A binder to this site on acylphosphatase from Pontibacter has to cover a chemically mixed surface. A helical face, where small residues sit among hydrophobic and polar ones, adjoins loops bearing aromatic, amide and charged side chains. The problem is to bury the nonpolar patches while leaving the polar groups with partners or access to water.

The target sequence was: MENKDKKRVAMRIHGRVQGVFFRASTQGKALELGLYGFVQNEPDGTVYLEAEGKPEALKELEKWAHQGPDRARVEKVEVEEKEGLAGFERFEQRR

The starting binder, a 125-residue nanobody, was: QVQLVESGGGLVQTGGSLRLSCAASGRTSSIFVMGWFRQAPGKEREFVSSIFRRYGGTFYANSVKGRFTISRDNAKNTVYLQMNSLKAEDTAVYYCAANVEGEGNYDSAEDYDYWGQGTQVTVSS

This is the structural model for those sequences.
């Protein structure tokens, strides 16, 4: 089946990453790559996302996340592959 | 400070095609997302499609997936909606909208800050 090569990853993005349109930019980039999931600001100042799709697209999202939008200053991206698929059908901006 | 002007509406038969255009002017560099909505007589305005200005990500309402394609030409500050396999239920006034705040999921009218005047699409049998 087509979705058996899909993976789900979580990323936690550290730095000057809130208040710089990171969430909106992540939505646009993820959808461009054919990825679904969500992105949210965390109380500790990080941005957290989960994305689901083809491994090649997930690697491209990770590469992008190290840079982020122009006003961001990304210091670290922690990546974890998650067990199983969540079945996301859109890419949401969450709180 | 953003103005949106739709064009390309008209009368078309079921199964036909039509291409809508939305030209943006003013502070267009502030736009994160442009979208299309539609409103049929006696119905609420409903989401059709959206596209991110910079990265090109797109999203579609389920009722138009596979039939409609949104695209953009950033050099002209214009988005397009290619509508194929048109049905009577696609008859509506189509509105272009723009988000400049970078907030929301862009599938609801309240997520958009600027609106065009609308262009009528009529699909006849």
């Amino acid at each position: 089946m087509e979705n058996k090569d899909k993976k789900r990853v979580a990323m936690r993005i550290h730095g000057r990453v809130q208040g710089v349109f990171f969430r909106a930019s992540t939505q646009g980039k993820a959808l461009e790559l054919g990825l679904y999931g969500f992105v949210q600001n965390e109380p500790d100042g990080t941005v957290y996302l989960e994305a689901e799709g083809k491994p090649e697209a997930l690697k491209e999202l990770e590469k992008w996340a190290h840079q982020g939008p122009d006003r961001a200053r990304v210091e670290k991206v922690e990546v974890e592959e998650k067990e199983g698929l969540a079945g996301f059908e859109r890419f949401e901006q969450r709180r | 400070q953003v103005q949106l002007v739709e064009s390309g509406g008209g009368l078309v038969q079921t199964g036909g095609s039509l291409r809508l255009s939305c030209a943006a002017s003013g502070r267009t560099s502030s736009i994160f997302v442009m979208g299309w909505f539609r409103q049929a007589p006696g119905k609420e305005r409903e989401f059709v499609s959206s596209i991110f200005r910079r990265y090109g990500g797109t999203f579609y309402a389920n009722s138009v997936k596979g039939r409609f394609t949104i695209s953009r030409d950033n050099a002209k500050n214009t988005v397009y909606l290619q509508m194929n396999s048109l049905k009577a239920e696609d008859t509506a006034v189509y509105y272009c909208a723009a988000n400049v705040e970078g907030e929301g999921n862009y599938d609801s009218a309240e997520d958009y800050d600027y609106w065009g005047q609308g262009t009528q699409v009529t699909v006849s049998s």

All structures and outcomes described here were predicted by computation, and none was measured. Residues are numbered sequentially along each chain, without an antibody numbering scheme.

In the starting model, the binder's CDR2 lay across the helical face, with Phe52 against target Gln27, Gly28 and Leu31 and Tyr55 beside it. CDR3 supplied polar contacts to target Arg23, Gln27, Arg90 and Gln93, while Phe32 in CDR1 met target Phe21. Each step altered the best design so far, called the template, and was compared with it.

With Y55M in CDR2, the binder was expected to bind far less tightly. Tyr55 had rested on target Ser25, Gly28, Lys29 and Trp64 and formed a hydrogen bond to Trp64. The methionine variant could not be placed reliably on the target. Losing both a rigid ring and its hydroxyl may have been too costly in this setting, and the change was dropped.

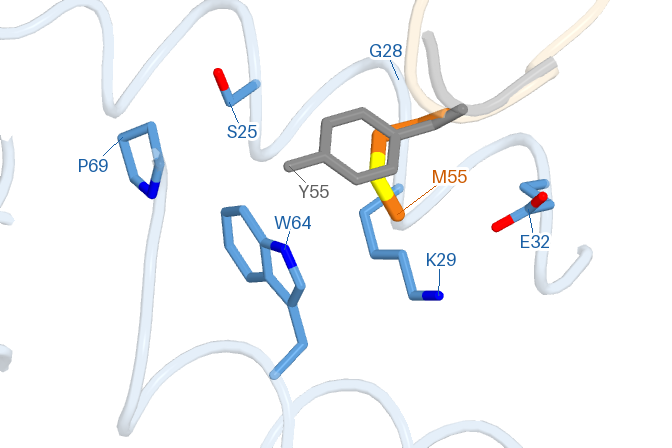
Y55M laid onto the earlier design's pose near target Ser25, Gly28, Lys29 and Trp64, with the old side chain gray, the new one orange and target residues blue. In every panel, a dashed line is a polar contact in that particular model; the text follows the consensus of the predictions, so the two can differ.

A check of E110K in CDR3 suggested that it was roughly neutral for predicted binding. Neither the glutamate nor the lysine held a steady contact with the target, which probably explains why a charge reversal mattered so little. The template kept Glu110.

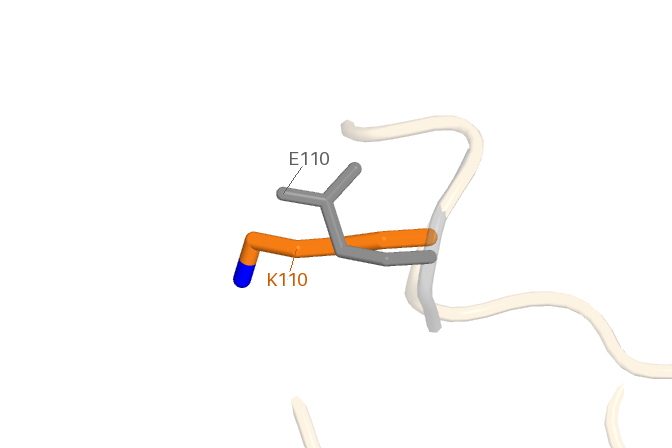
E110K, with no target residue close enough to be drawn.

When F52M and F59G in CDR2 were combined with G104T in CDR3, predicted binding suffered severely. Phe52 had covered target Gln27, Gly28 and Leu31, Phe59 had leaned on target Arg90, and the backbone of Gly104 had hydrogen-bonded to target Gln27 and Gln93. No dependable pose emerged. The step removed aromatic surface and restricted a flexible backbone at once, so no single change could be blamed, and none was kept.

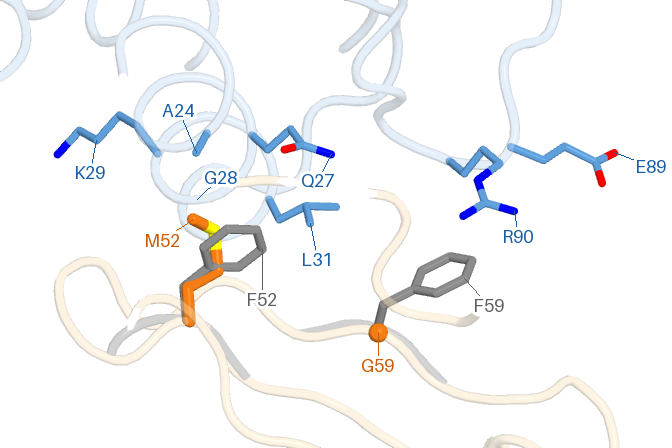
F52M and F59G laid onto the earlier design's pose near target Gln27, Gly28, Leu31 and Arg90.

F59I in CDR2 was evaluated for its effect on binding, and the prediction was favorable. Whereas the phenylalanine had lain against target Arg90, the isoleucine packed against target Leu31. A branched aliphatic side chain is a natural partner for leucine, and it plausibly extended the hydrophobic patch around binder Phe52. This variant became the template.

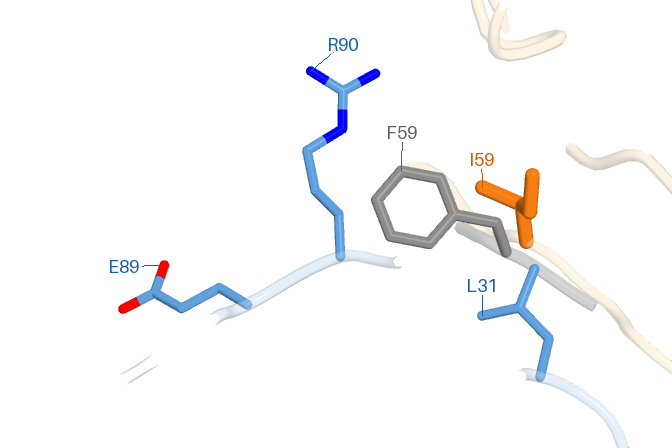
F59I with target Leu31, Glu89 and Arg90.

With Y55M made on this new template, the binder was expected to bind less tightly. Methionine still reached target Ser25 and Gly28, but it lost the tyrosine's packing against Lys29 and Trp64 and the hydrogen bond to Trp64. In this loop context it appeared to fill only part of the site, so Tyr55 stayed.

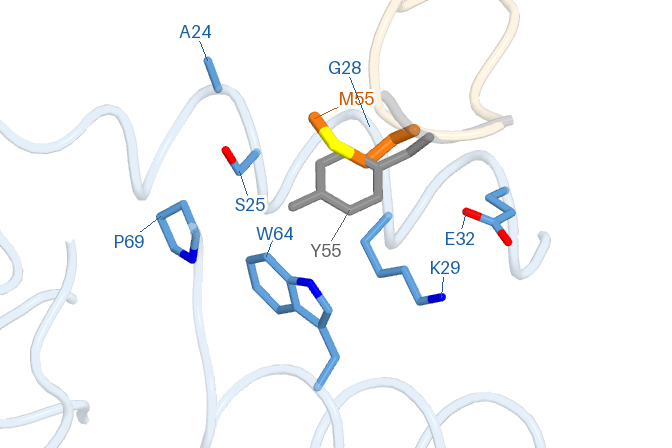
Y55M with target Ser25, Gly28, Lys29 and Trp64.

A trial of Y55W pointed to a large loss of predicted binding. Tryptophan touched the same target residues as tyrosine, namely Ser25, Gly28, Lys29 and Trp64, but made no hydrogen bond to Trp64. That loss alone seemed insufficient to explain the result, since methionine had lacked the bond too and fared less badly on this template. The bulkier ring may have fitted poorly, and it was rejected.

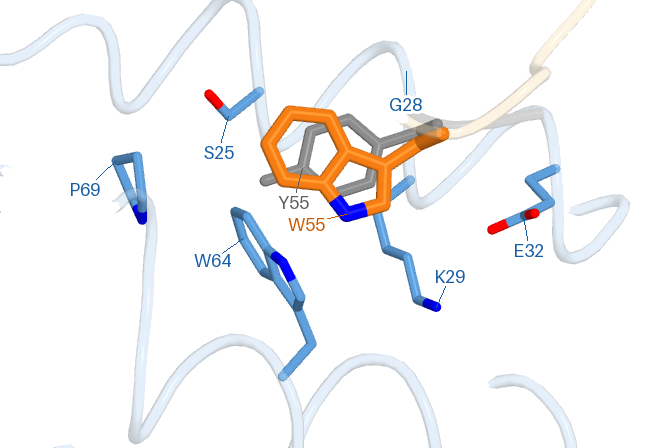
Y55W with target Ser25, Gly28, Lys29 and Trp64.

In the case of Y106W in CDR3, modelled binding fell sharply. Tyr106 had only grazed target Ala24, Gln27 and Gln93. Tryptophan gained a hydrogen bond to Gln27, but the bond from the binder's Gly104 backbone to that same residue disappeared. The larger ring may have disturbed the polar network of CDR3, showing how a new contact can come at the expense of an existing one. Tyr106 was retained.

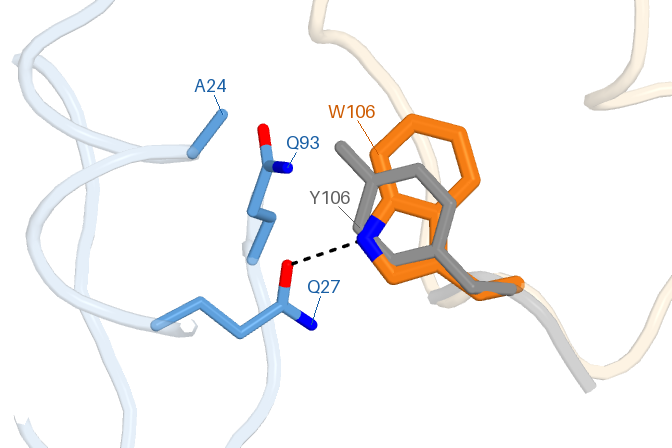
Y106W with target Ala24, Gln27 and Gln93.

R53I in CDR2 was assessed next, and its predicted effect on binding was about neutral. Neither side chain engaged the target consistently. The hydrogen bond from binder Tyr55 to target Trp64 was lost without an evident penalty, which suggested that this bond was dispensable. The template was left as it was.

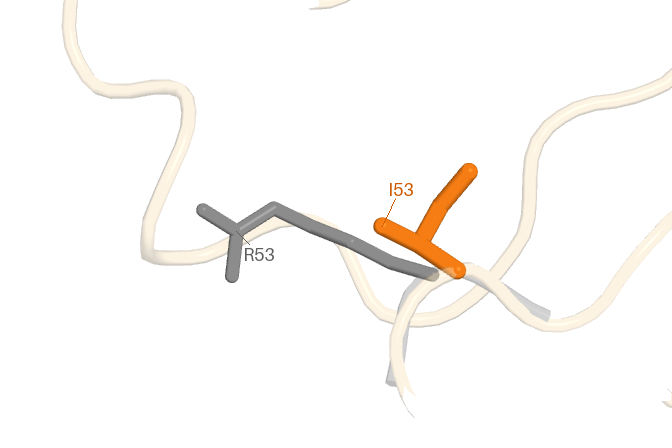
R53I, with no target residue near enough to be shown.

With F52M alone, the binder was expected to bind much more weakly. The phenylalanine had packed against target Gln27, Gly28 and Leu31, and its replacement left no credible bound pose. A glycine in a helix exposes a flat patch of backbone, which a rigid ring can probably cover better than a flexible chain. Phe52 was kept.

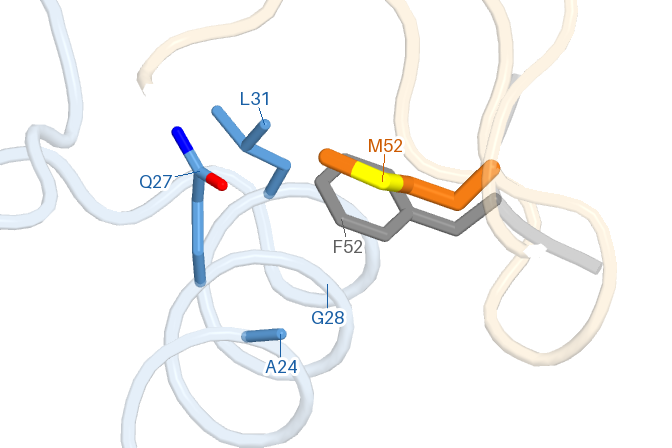
F52M with target Ala24, Gln27, Gly28 and Leu31.

F32L in CDR1 appeared to help binding in the prediction. In the template, Phe32 touched target Phe21 and Ala24, whereas leucine touched only Phe21. The contacts did not account for the gain, although a smaller hydrophobic side chain may have let the neighboring loops settle more easily. The change was carried into the template alongside F59I.

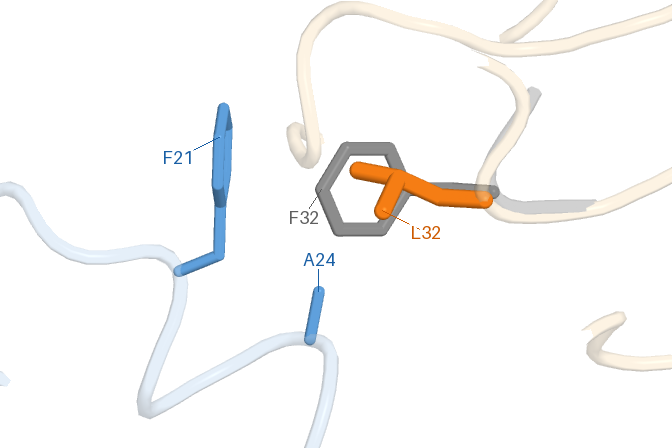
F32L with target Phe21 and Ala24.

As for D107S in CDR3, predicted binding declined. Asp107 had formed a salt bridge with target Arg90, and the shorter, uncharged serine found no lasting partner on the target. The likely cost was the loss of charge pairing with that arginine, and the aspartate remained.

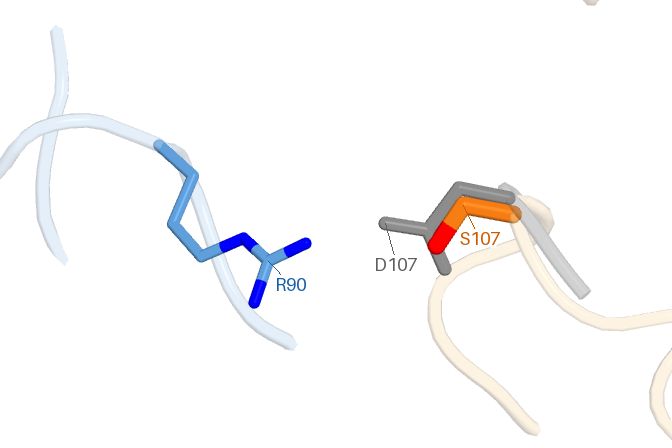
D107S with target Arg90.

T58G in CDR2 was evaluated, and the computed effect on binding was strongly unfavorable. Thr58 had made only marginal contact with target Leu31, yet the glycine variant had no well-defined pose. So light a contact did not explain the loss. A β-branched residue tends to stiffen the backbone, and glycine may have loosened the segment between the binder's contacting residues. The change was discarded.

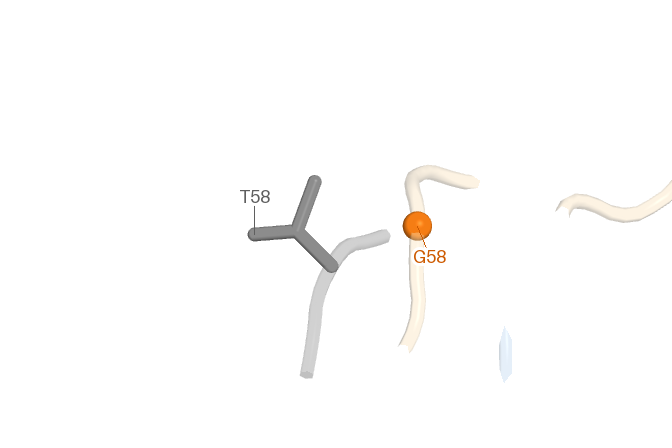
T58G, with no target residue within drawing range.

With Y55M, G56F and G57V together in CDR2, the binder was expected to bind far less tightly. In the template at this point, Tyr55 packed against target Ser25, Gly28, Lys29 and Trp64, Gly56 brushed target Glu32, and Gly57 made a backbone-to-backbone hydrogen bond with target Gly28. The variant could not be positioned with confidence. Bulky replacements for the glycines may have prevented the loop's close approach to the helix, but the individual effects were not separable, and all were dropped.

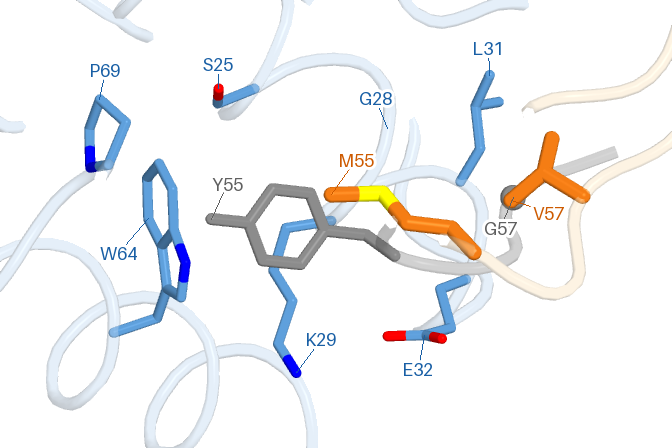
Y55M and G57V with target Ser25, Gly28, Lys29, Leu31, Glu32 and Trp64.

The combination of R53I, R54I and Y55M in CDR2 seemed to strengthen predicted binding. Position 53 remained free of steady target contacts, and Ile54 gave up the salt bridge from Arg54 to target Asp70. Met55 now reached Ser25, Gly28, Lys29 and Trp64 on the target, matching the tyrosine's coverage as it had not done before.

Replacing the adjacent arginines may have reshaped the loop or reduced repulsion from a site containing lysine and arginine. However, R54I was never tested alone, and the template had also gained F32L since the single Y55M steps, so the gain could be assigned only to the set. All three changes entered the template.

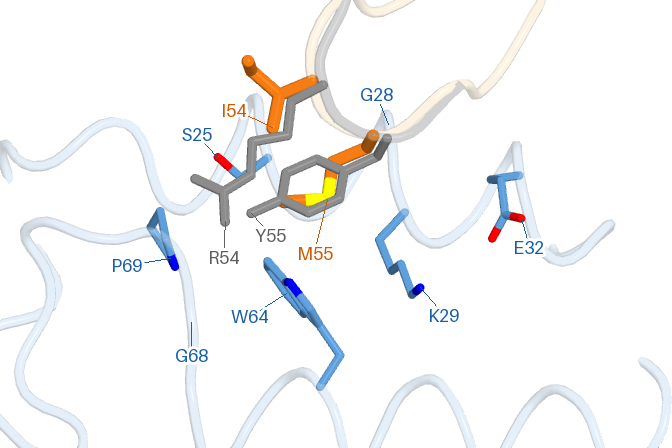
R54I and Y55M with target Ser25, Gly28, Lys29, Trp64 and Pro69.

When F52M was revisited on this template, modelled binding again suffered heavily. The ring's packing against target Gln27, Gly28 and Leu31 gave way to an uncertain pose. The altered loop had evidently not relaxed the requirement at this position, and Phe52 stayed.

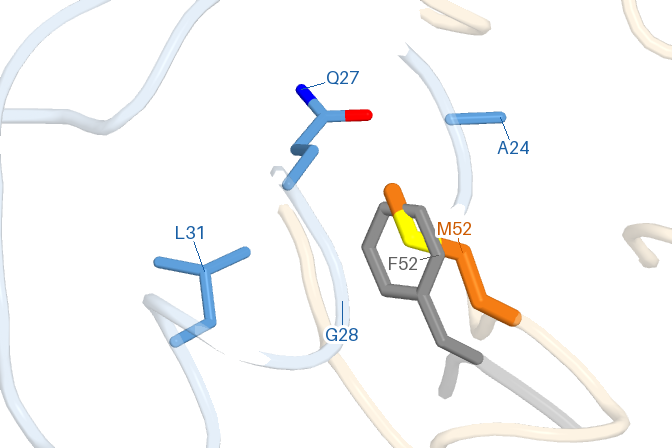
F52M beside target Ala24, Gln27, Gly28 and Leu31.

F52L was then examined, and the prediction for binding was highly unfavorable. Leucine did not yield a reliable complex in place of the phenylalanine that covered target Gln27, Gly28 and Leu31. Since both a linear and a branched nonpolar side chain had failed here, the ring's breadth and flatness probably mattered beyond hydrophobicity alone. The change was not adopted.

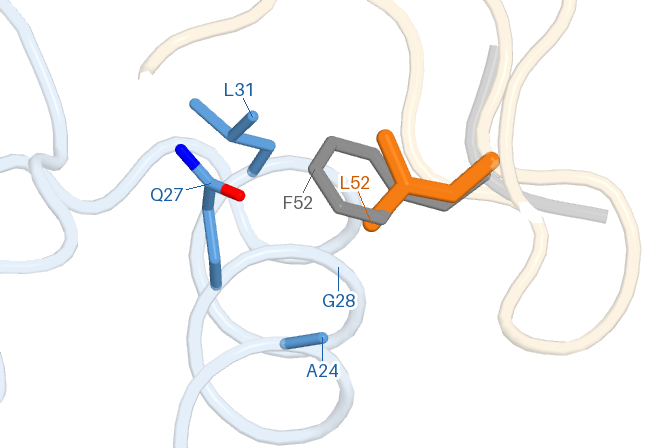
F52L with target Ala24, Gln27, Gly28 and Leu31.

With I59R in CDR2, the binder was expected to bind much less tightly. Ile59 had packed against target Leu31, and the arginine variant settled into no trustworthy pose. The change probably put a charge against a nonpolar patch and brought it near the like charge of target Arg90. Ile59 was retained.

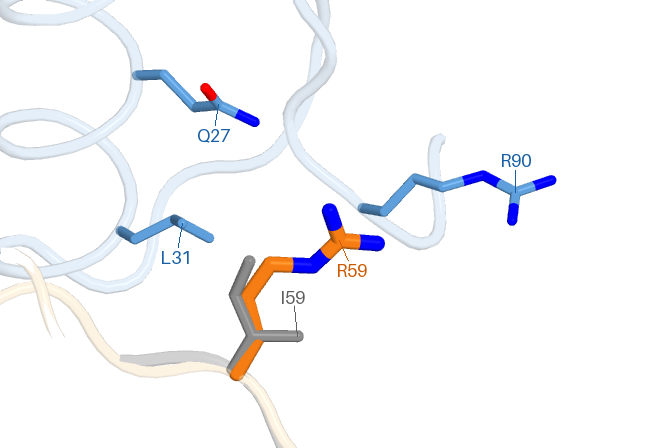
I59R with target Gln27, Leu31 and Arg90.

The best design overall carried F32L, R53I, R54I, Y55M and F59I. It was predicted to bind far better than the starting nanobody, and its interface was modelled with confidence.

Its sequence was: QVQLVESGGGLVQTGGSLRLSCAASGRTSSILVMGWFRQAPGKEREFVSSIFIIMGGTIYANSVKGRFTISRDNAKNTVYLQMNSLKAEDTAVYYCAANVEGEGNYDSAEDYDYWGQGTQVTVSS

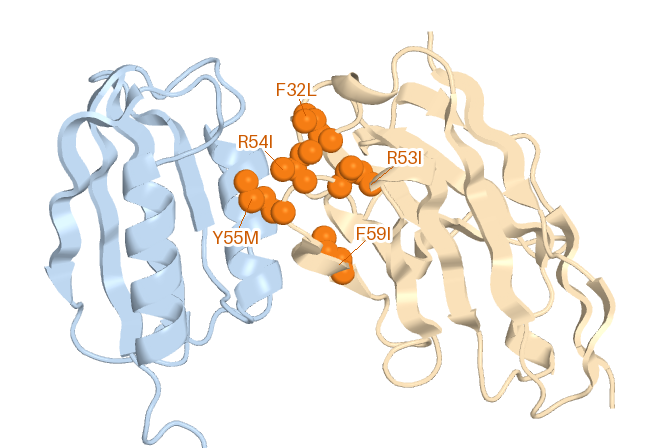
The whole final complex, with the target pale blue, the binder pale orange and the side chains that differ from the start as orange spheres.

Taken together, the predictions favored close, mostly nonpolar packing of CDR2 on the target helix. They called for phenylalanine at binder position 52, over target Gln27, Gly28 and Leu31, and preferred isoleucine at position 59, against Leu31. Position 55 covered target Ser25, Gly28, Lys29 and Trp64, where methionine was favored only in the design that also carried Ile53 and Ile54. Neither the hydrogen bond to target Trp64 nor the salt bridge to target Asp70 was needed in that design. In CDR1, leucine at position 32 was preferred to phenylalanine against target Phe21.

On the polar side, the predictions favored an acidic residue at binder position 107, facing target Arg90. The best design also kept the salt bridge from Glu103 to target Arg23, the hydrogen bonds from Gly102, Gly104 and Asn105 to the target's Gln27 and Gln93 region, and the backbone bond from Gly57 to target Gly28, although none of these residues was changed in isolation. The models disfavored methionine or leucine at binder position 52, tryptophan at 55 or 106, glycine at 58, arginine at 59 and serine at 107. Bulky residues at 56 and 57, tried only in combination, also warranted caution.